The target is a bacterial RES domain-containing protein, with this sequence: MTAVWRIEKEKYAREAFSGDGAFFFGGRWNQAGTRIIYASQTLALAALEKFVHLQADCGAMRFVCFKIKIPAGVKIKTLESASLPAGWRKSPATDATKDLGTRWAQKMESALLRVPSVIIPPEFDYLINPRHPDYRLLKIGKPADFSFDPRMWTR

The starting design is a 63-residue minibinder: MTIEEKLKLLAEQIATKAKREGNTDMIQLAVRQELVGKDMSYKDQEELLEFFHQAKEEIRAAQ

Co-folded model of the target and the binder:
Amino acid sequence: MTAVWRIEKEKYAREAFSGDGAFFFGGRWNQAGTRIIYASQTLALAALEKFVHLQADCGAMRFVCFKIKIPAGVKIKTLESASLPAGWRKSPATDATKDLGTRWAQKMESALLRVPSVIIPPEFDYLINPRHPDYRLLKIGKPADFSFDPRMWTR
Amino acid sequence: MTIEEKLKLLAEQIATKAKREGNTDMIQLAVRQELVGKDMSYKDQEELLEFFHQAKEEIRAAQ
């Protein structure tokens, strides 16, 4: 059974799977107006993905992590880096990757889409489509306390 | 008034209207429409999400 990880601020743990951020602002792999839940292959990758968007003054912020177990019968579609459009790693993200994930979600192709991480390309992030019928098969664990090492904020 | 302050005020006004009407769908639609074409910093996005999530909590508590 495959597991993936998501980190969220403790005060918003209840909204960790709402897809609101992706819906309002889009993400690298979705246009605004589409609900996507982003998760990572490992807790370490989830931490890096979260950390790169945190402000320097978040050192006192409390976080939680969620382990998401994916049953063997749930389809995961994979996009390999070799098949991606040029510039897929650009910052800020371009429509090329936003359209790919948006189209995947609208077509209900699978409950999850596995994509290369821009930060650690040999590893993968996962898009989860909460509107896909198989979403309810995912086993979302209880929130567990998570902390970034204090040294990450000081140098 | 800074852009950040204007967006916070707008988000509060939208959230207040949605709380009064008990309709979180109105909050989602109104917030998305106000964001069309805007380029927001990650900090501003997080603050707006915080207002939206707080409004959802207040509606839930009032039921």
């Amino acid at each position: 059974m495959t597991a993936v990880w998501r980190i969220e601020k403790e005060k918003y743990a209840r909204e960790a799977f709402s897809g609101d951020g992706a819906f309002f602002f889009g993400g690298r792999w979705n246009q605004a107006g589409t609900r996507i839940i982003y998760a990572s292959q490992t807790l370490a990758l989830a931490a890096l993905e979260k950390f790169v968007h945190l402000q320097a003054d978040c050192g006192a912020m409390r976080f939680v992590c969620f382990k998401i177990k994916i049953p063997a019968g749930v389809k995961i579609k994979t996009l390999e880096s070799a098949s991606l459009p040029a510039g897929w790693r650009k910052s800020p993200a371009t429509d090329a990757t936003k359209d790919l994930g948006t189209r995947w979600a609208q077509k209900m192709e699978s409950a999850l889409l596995r994509v290369p991480s821009v930060i650690i390309p040999p590893e993968f992030d996962y898009l989860i489509n909460p509107r896909h019928p198989d979403y309810r098969l995912l086993k979302i664990g209880k929130p567990a306390d998570f902390s970034f090492d204090p040294r990450m904020w000081t140098r | 008034m800074t852009i950040e302050e204007k967006l916070k005020l707008l988000a509060e006004q939208i959230a207040t209207k949605a709380k009064r009407e008990g309709n979180t769908d109105m909050i989602q639609l109104a917030v998305r429409q106000e964001l069309v074409g805007k380029d927001m910093s990650y900090k501003d996005q997080e603050e707006l999400l915080e207002f939206f999530h707080q409004a959802k909590e207040e509606i839930r508590a009032a039921q």

The site on the target includes three consecutive helical phenylalanines, Phe23, Phe24 and Phe25, with Asp20 nearby. Around them lie Lys9 on a strand, His53 on a helix, and loop residues such as Tyr12, Glu15, Arg35 and Gln55. The binder meets them with its second and third helices.

Every structure and binding effect here is computed, and none is measured. Each step is compared with the baseline, the best design so far, and only an improvement is carried forward.

The binder's Arg32, on the second helix, rests against the target's Phe23 and Gly33. How would you rate Arg32 to Leu: helps, hurts or neutral?

Result: Neutral, by prediction. Leucine touches the target's Phe23 and Phe24, so the positive charge seems dispensable.

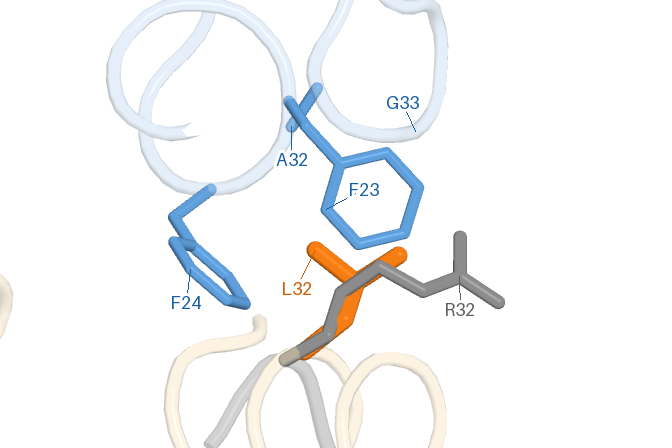
Arg32 to Leu, with the old side chain gray, the new one orange, and the target's Phe23, Phe24, Ala32 and Gly33 blue. Here and below, any dashes link polar atoms that lie close in one sampled model; a bond that most other predictions lack is treated as absent in the text.

Take the same arginine, beside Phe23 and Gly33. Does Arg32 to Gln improve on the baseline?

Result: No, predicted binding is on a par. Glutamine meets the target's Ala32, while the binder's Gln28 picks up Phe23, perhaps compensating.

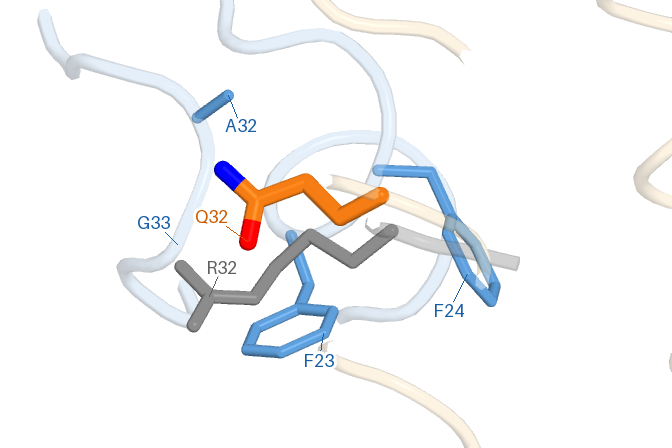
Arg32 to Gln, with the target's Phe23, Phe24, Ala32 and Gly33.

On the third helix, the binder's Leu48 leans on the target's Phe25. Does Leu48 to Met improve or worsen binding?

Result: Neither; it looks neutral in the model. Methionine reaches both Phe24 and Phe25, and one greasy side chain apparently serves as well as the other.

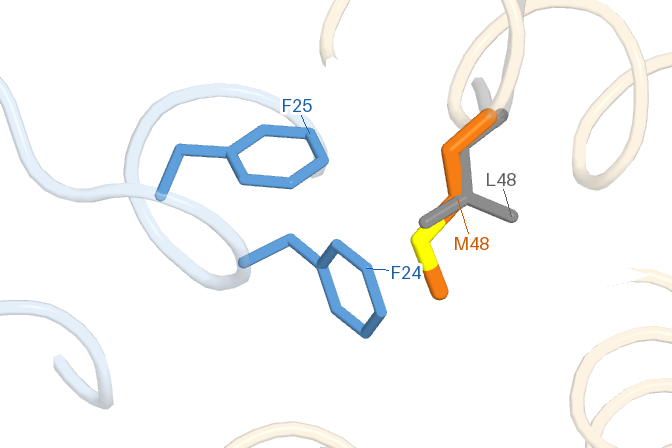
Leu48 to Met, with the target's Phe24 and Phe25.

The binder's Tyr42, also on the third helix, lies against the target's His53. Does Tyr42 to Phe help, hurt or do neither?

Result: The prediction is neutral. The ring still meets His53, suggesting the hydroxyl adds little.

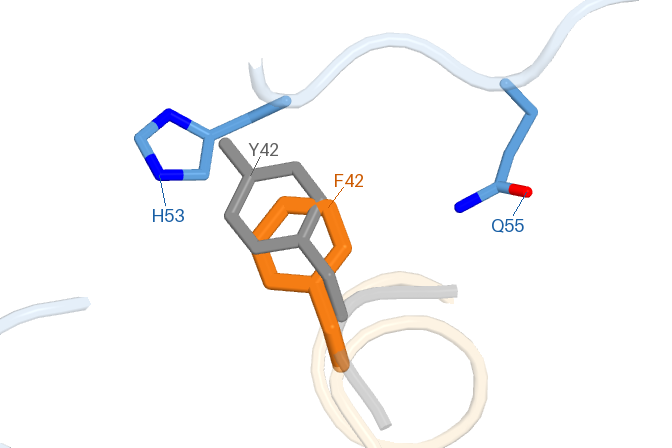
Tyr42 to Phe, with the target's His53 and Gln55.

Now remove the ring that meets the target's His53. Is binding better with Tyr42 to Leu?

Result: No, it is predicted to be about level. Leucine only grazes His53, so this contact probably carries little weight.

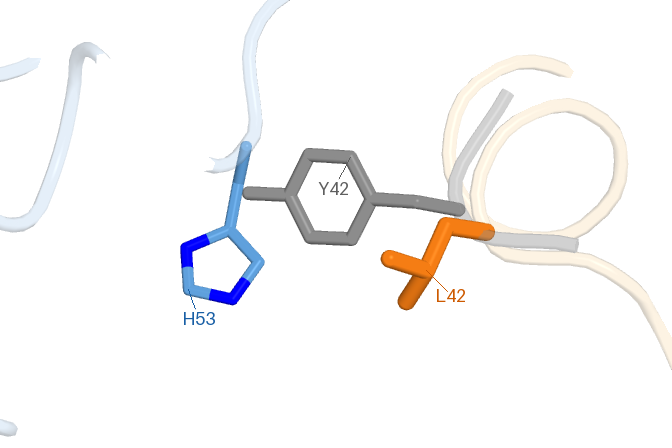
Tyr42 to Leu, with the target's His53.

Return to the binder's Leu48, against the target's Phe25. Which way does Leu48 to Arg move binding?

Result: It worsens predicted binding, and the model cannot place the binder reliably. Since methionine is tolerated, the likely trouble is a charge pressed into a hydrophobic patch.

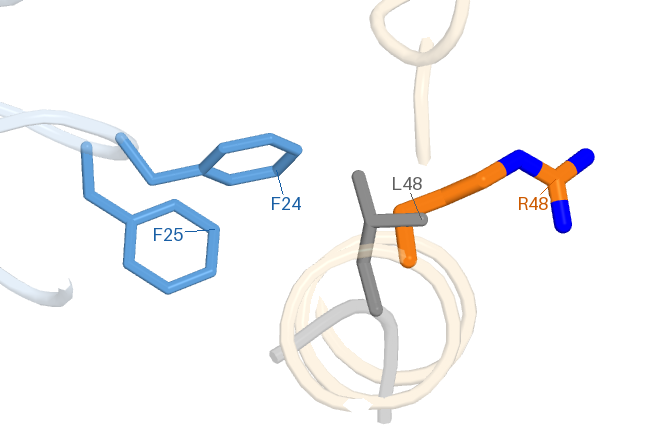
Leu48 to Arg, with the target's Phe24 and Phe25.

One turn earlier, the binder's Gln45 also touches the target's Phe25. How do you rate Gln45 to Arg?

Result: Neutral, as computed. Arginine keeps the Phe25 contact, presumably through its long carbon stem. Elsewhere, among other small shifts, the binder's Tyr42 gains a hydrogen bond to the target's His53, and its Glu50 loses a salt bridge to Lys9.

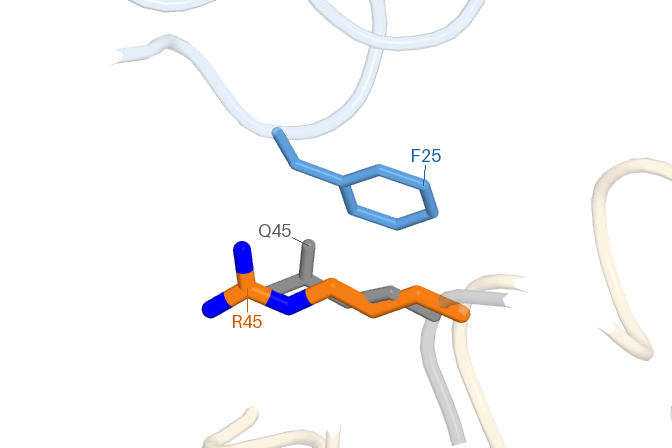
Gln45 to Arg, with the target's Phe25.

Suppose that side chain on Phe25 disappears altogether. Does Gln45 to Gly beat the baseline?

Result: No, predicted binding declines, and no dependable arrangement of the complex emerges. Glycine offers the ring no side chain and may also loosen the helix.

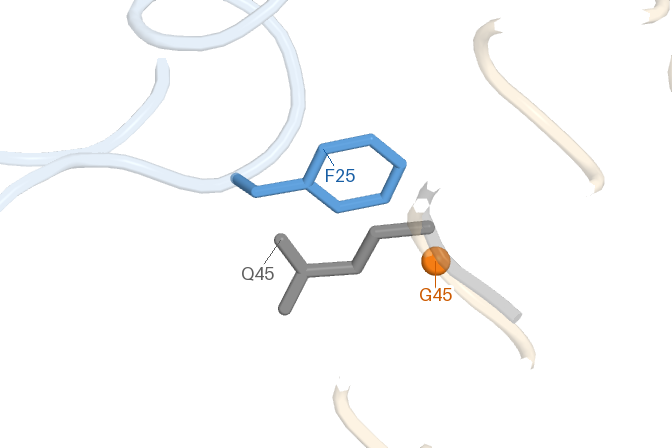
Gln45 to Gly, with the target's Phe25.

Consider again the binder's Tyr42, against the target's His53. Can you tell whether Tyr42 to Arg improves or worsens binding?

Result: Neither, the model says. Arginine still touches His53, though the binder's Gln28 leaves Phe24. This position appears to accept very different chemistries.

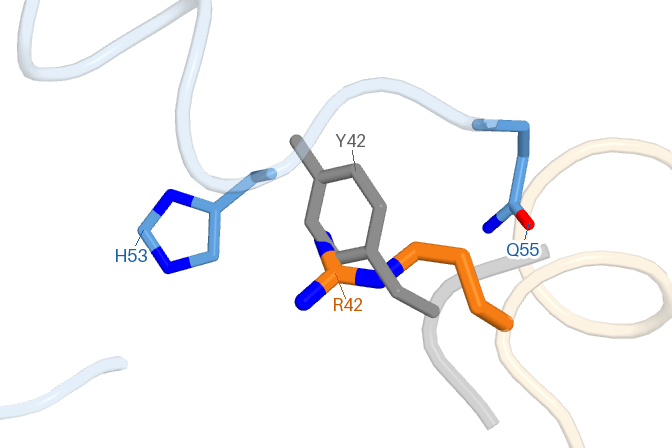
Tyr42 to Arg, with the target's His53 and Gln55.

The binder's Phe52, on the third helix, contacts the target's Asp20 and Phe24. Is Phe52 to Trp helpful, harmful or neutral?

Result: It is predicted to help, and becomes the baseline. Tryptophan keeps both contacts and hydrogen-bonds to Asp20, while the binder's Gln28 gains an Asp20 hydrogen bond and contact with Phe23. A ring carrying a hydrogen-bond donor plausibly suits a spot where an aromatic neighbors an acid.

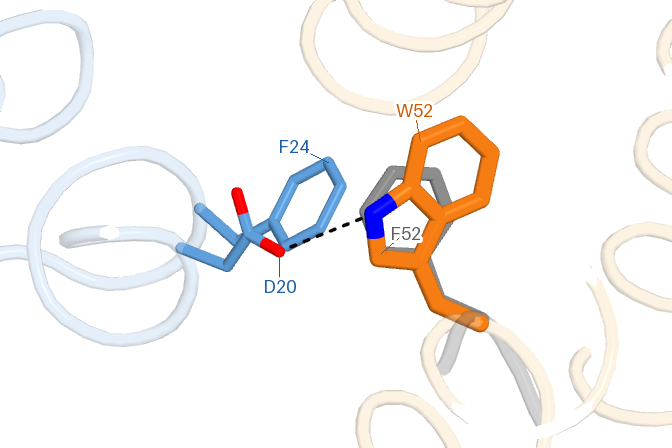
Phe52 to Trp, with the target's Asp20 and Phe24.

The binder's Arg32 now touches the target's Phe23, Phe24 and Ala32. Does Arg32 to Asn bring an improvement?

Result: No, modelled binding falls. Asparagine touches Phe24 and hydrogen-bonds to its backbone, and the binder's Asp25 pairs with the target's Arg35, but Phe23 and Ala32 lose their contact with this position. Asparagine is shorter than glutamine and more polar than leucine, so it may cover this surface poorly.

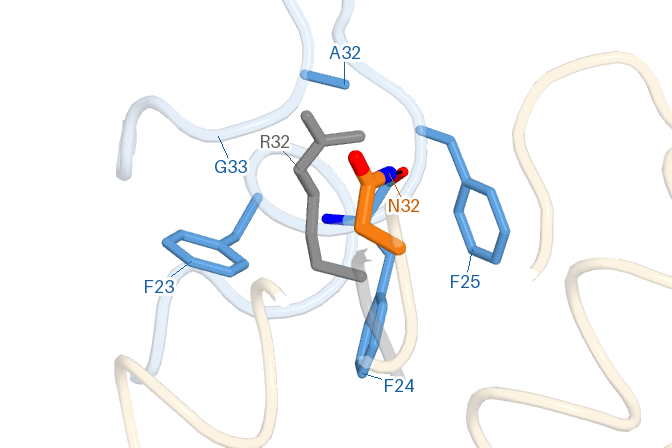
Arg32 to Asn, with the target's Phe23, Phe24, Phe25, Ala32 and Gly33.

The binder's Lys43, on the third helix, just brushes the target's Gln55. Will Lys43 to Leu improve or worsen binding?

Result: It worsens the prediction greatly, leaving the binder's placement uncertain. So faint a contact does not explain the loss.

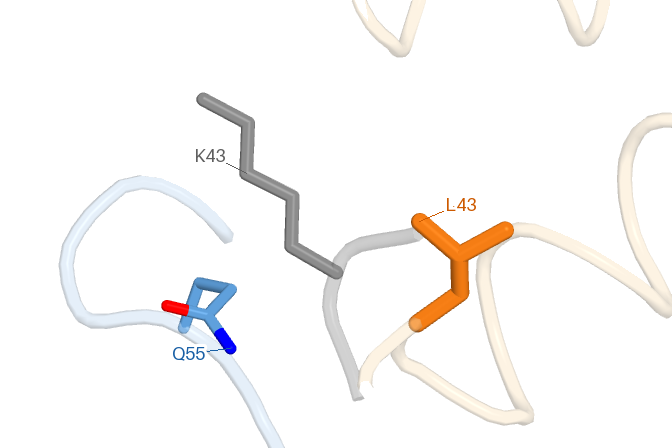
Lys43 to Leu, laid onto the baseline's pose, with the target's Gln55.

On the third helix, the binder's Glu50 forms a salt bridge with the target's Lys11, and touches and hydrogen-bonds to Tyr12. The binder's His53 touches Tyr12 and Glu15 and hydrogen-bonds to Asp20. How would you rate Glu50 to Phe together with His53 to Arg?

Result: The pair helps in the prediction and joins the baseline. Phe50 makes only glancing contact with Tyr12, while Arg53 lies against Tyr12 and Glu15. The binder's Asp25 gains a salt bridge to the target's Arg131, and its Val36 meets Phe24 and Phe25, while its Leu35, Met40 and Tyr42 lose contacts. Arginine may suit the acidic surroundings, but neither change can be credited alone.

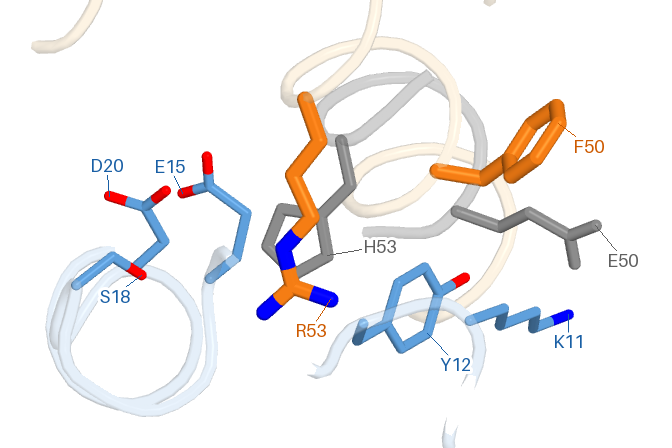
Glu50 to Phe and His53 to Arg, with the target's Lys11, Tyr12, Glu15, Ser18 and Asp20.

The binder's Glu46, on the same helix, forms a salt bridge with the target's Lys9. Does Glu46 to Gln outdo the baseline?

Result: No, computed binding declines. Glutamine scarcely reaches Lys9 and Tyr12. The two side chains are similar in size, which points to the lost charge.

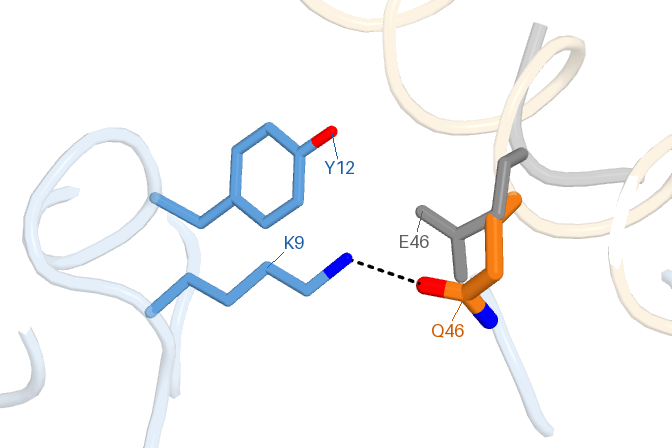
Glu46 to Gln, with the target's Lys9 and Tyr12.

Here the binder's Arg32 sits against the target's Phe23, Phe24 and Gly33. Does Arg32 to Phe strengthen or weaken binding?

Result: It greatly improves predicted binding and enters the baseline. The binder shifts, and the new ring settles against Phe24 and Phe25. The binder's Leu29 reaches Phe24 and its Asp25 gains Phe23 and a salt bridge to Arg35, while Gln28 gives up Phe23 and its hydrogen bonds to Asp20 and Arg35. Leucine was neutral on an earlier baseline, so a broad aromatic face may matter more than greasiness alone.

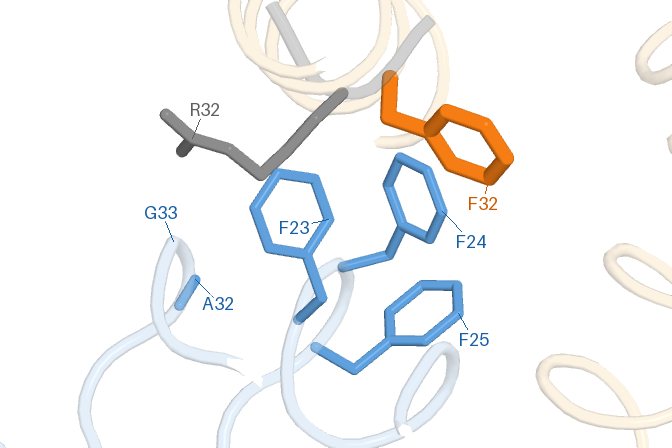
Arg32 to Phe, with the target's Phe23, Phe24, Phe25, Ala32 and Gly33.

The binder's Leu49, on the third helix, nestles against the target's Asp20, Phe24 and Phe25. Does Leu49 to Phe help, hurt or leave things level?

Result: It hurts badly in the model. The ring keeps those partners, but the binder's Tyr42 leaves the target's His53, and its Glu46 moves away from Tyr12 and Glu8. The extra bulk may wedge the helix out of place.

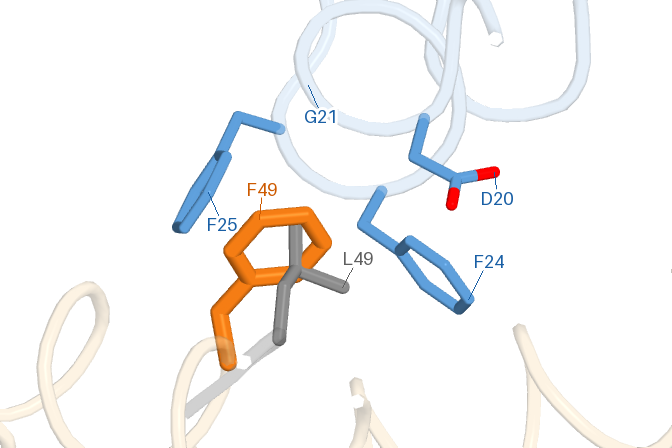
Leu49 to Phe, with the target's Asp20, Gly21, Phe24 and Phe25.

The binder's Gln45 still rests on the target's Phe25. Is binding improved by Gln45 to Ala?

Result: No, predicted binding drops sharply. Alanine still touches Phe25, and the binder's Met26 and Tyr42 find Phe23 and Phe25, respectively. However, Tyr42 leaves the target's His53, Glu46 loses a salt bridge to the target's Lys50, and Leu49 leaves Asp20. Alanine favors helices, so alongside the glycine and arginine results this suggests that length is what counts.

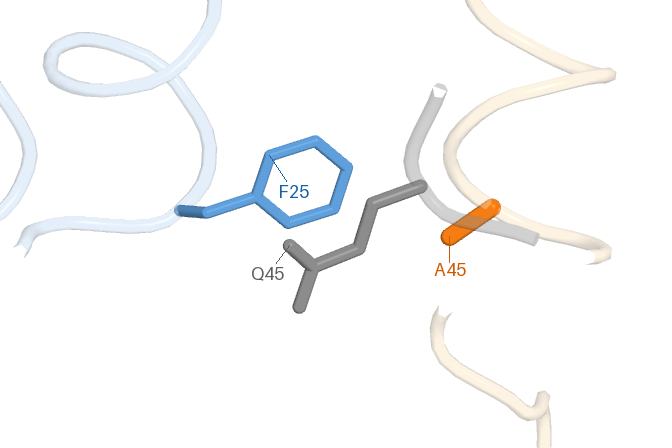
Gln45 to Ala, with the target's Phe25.

The best design combines Arg32 to Phe, Glu50 to Phe, Phe52 to Trp and His53 to Arg. It is predicted to bind far better than the start, with a confidently modelled interface: MTIEEKLKLLAEQIATKAKREGNTDMIQLAVFQELVGKDMSYKDQEELLFFWRQAKEEIRAAQ

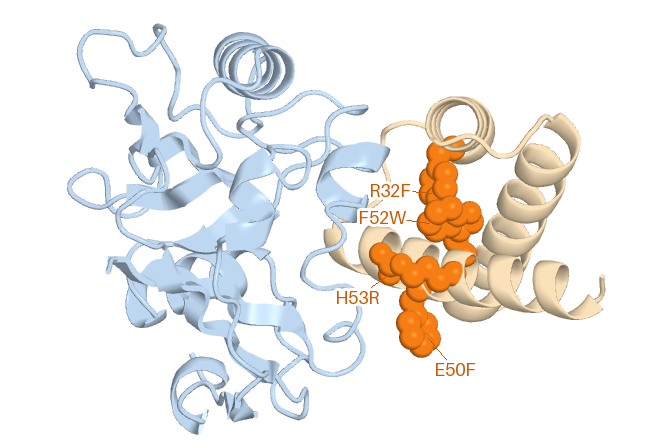
The final complex, with the target pale blue, the binder pale orange, and side chains that differ from the start as orange spheres.

So what does this target want? The predictions favor covering its Phe24 and Phe25 with well-fitted side chains: on the binder, phenylalanine at 32, tryptophan at 52, leucine at 49, and something long, such as glutamine, at 45. Around that core they favor an acid at binder position 46, facing the target's Lys9 and Lys50. They also favor the binder's Phe50 and Arg53, tested only together, which end up meeting the target's Tyr12 and its acids Glu15 and Asp20, respectively. Binder position 42 looks permissive.

On the binder, the predictions argue against asparagine at 32, a tiny residue at 45, removing the charge at 46, arginine at 48, phenylalanine at 49 and, for reasons the contacts leave open, leucine at 43.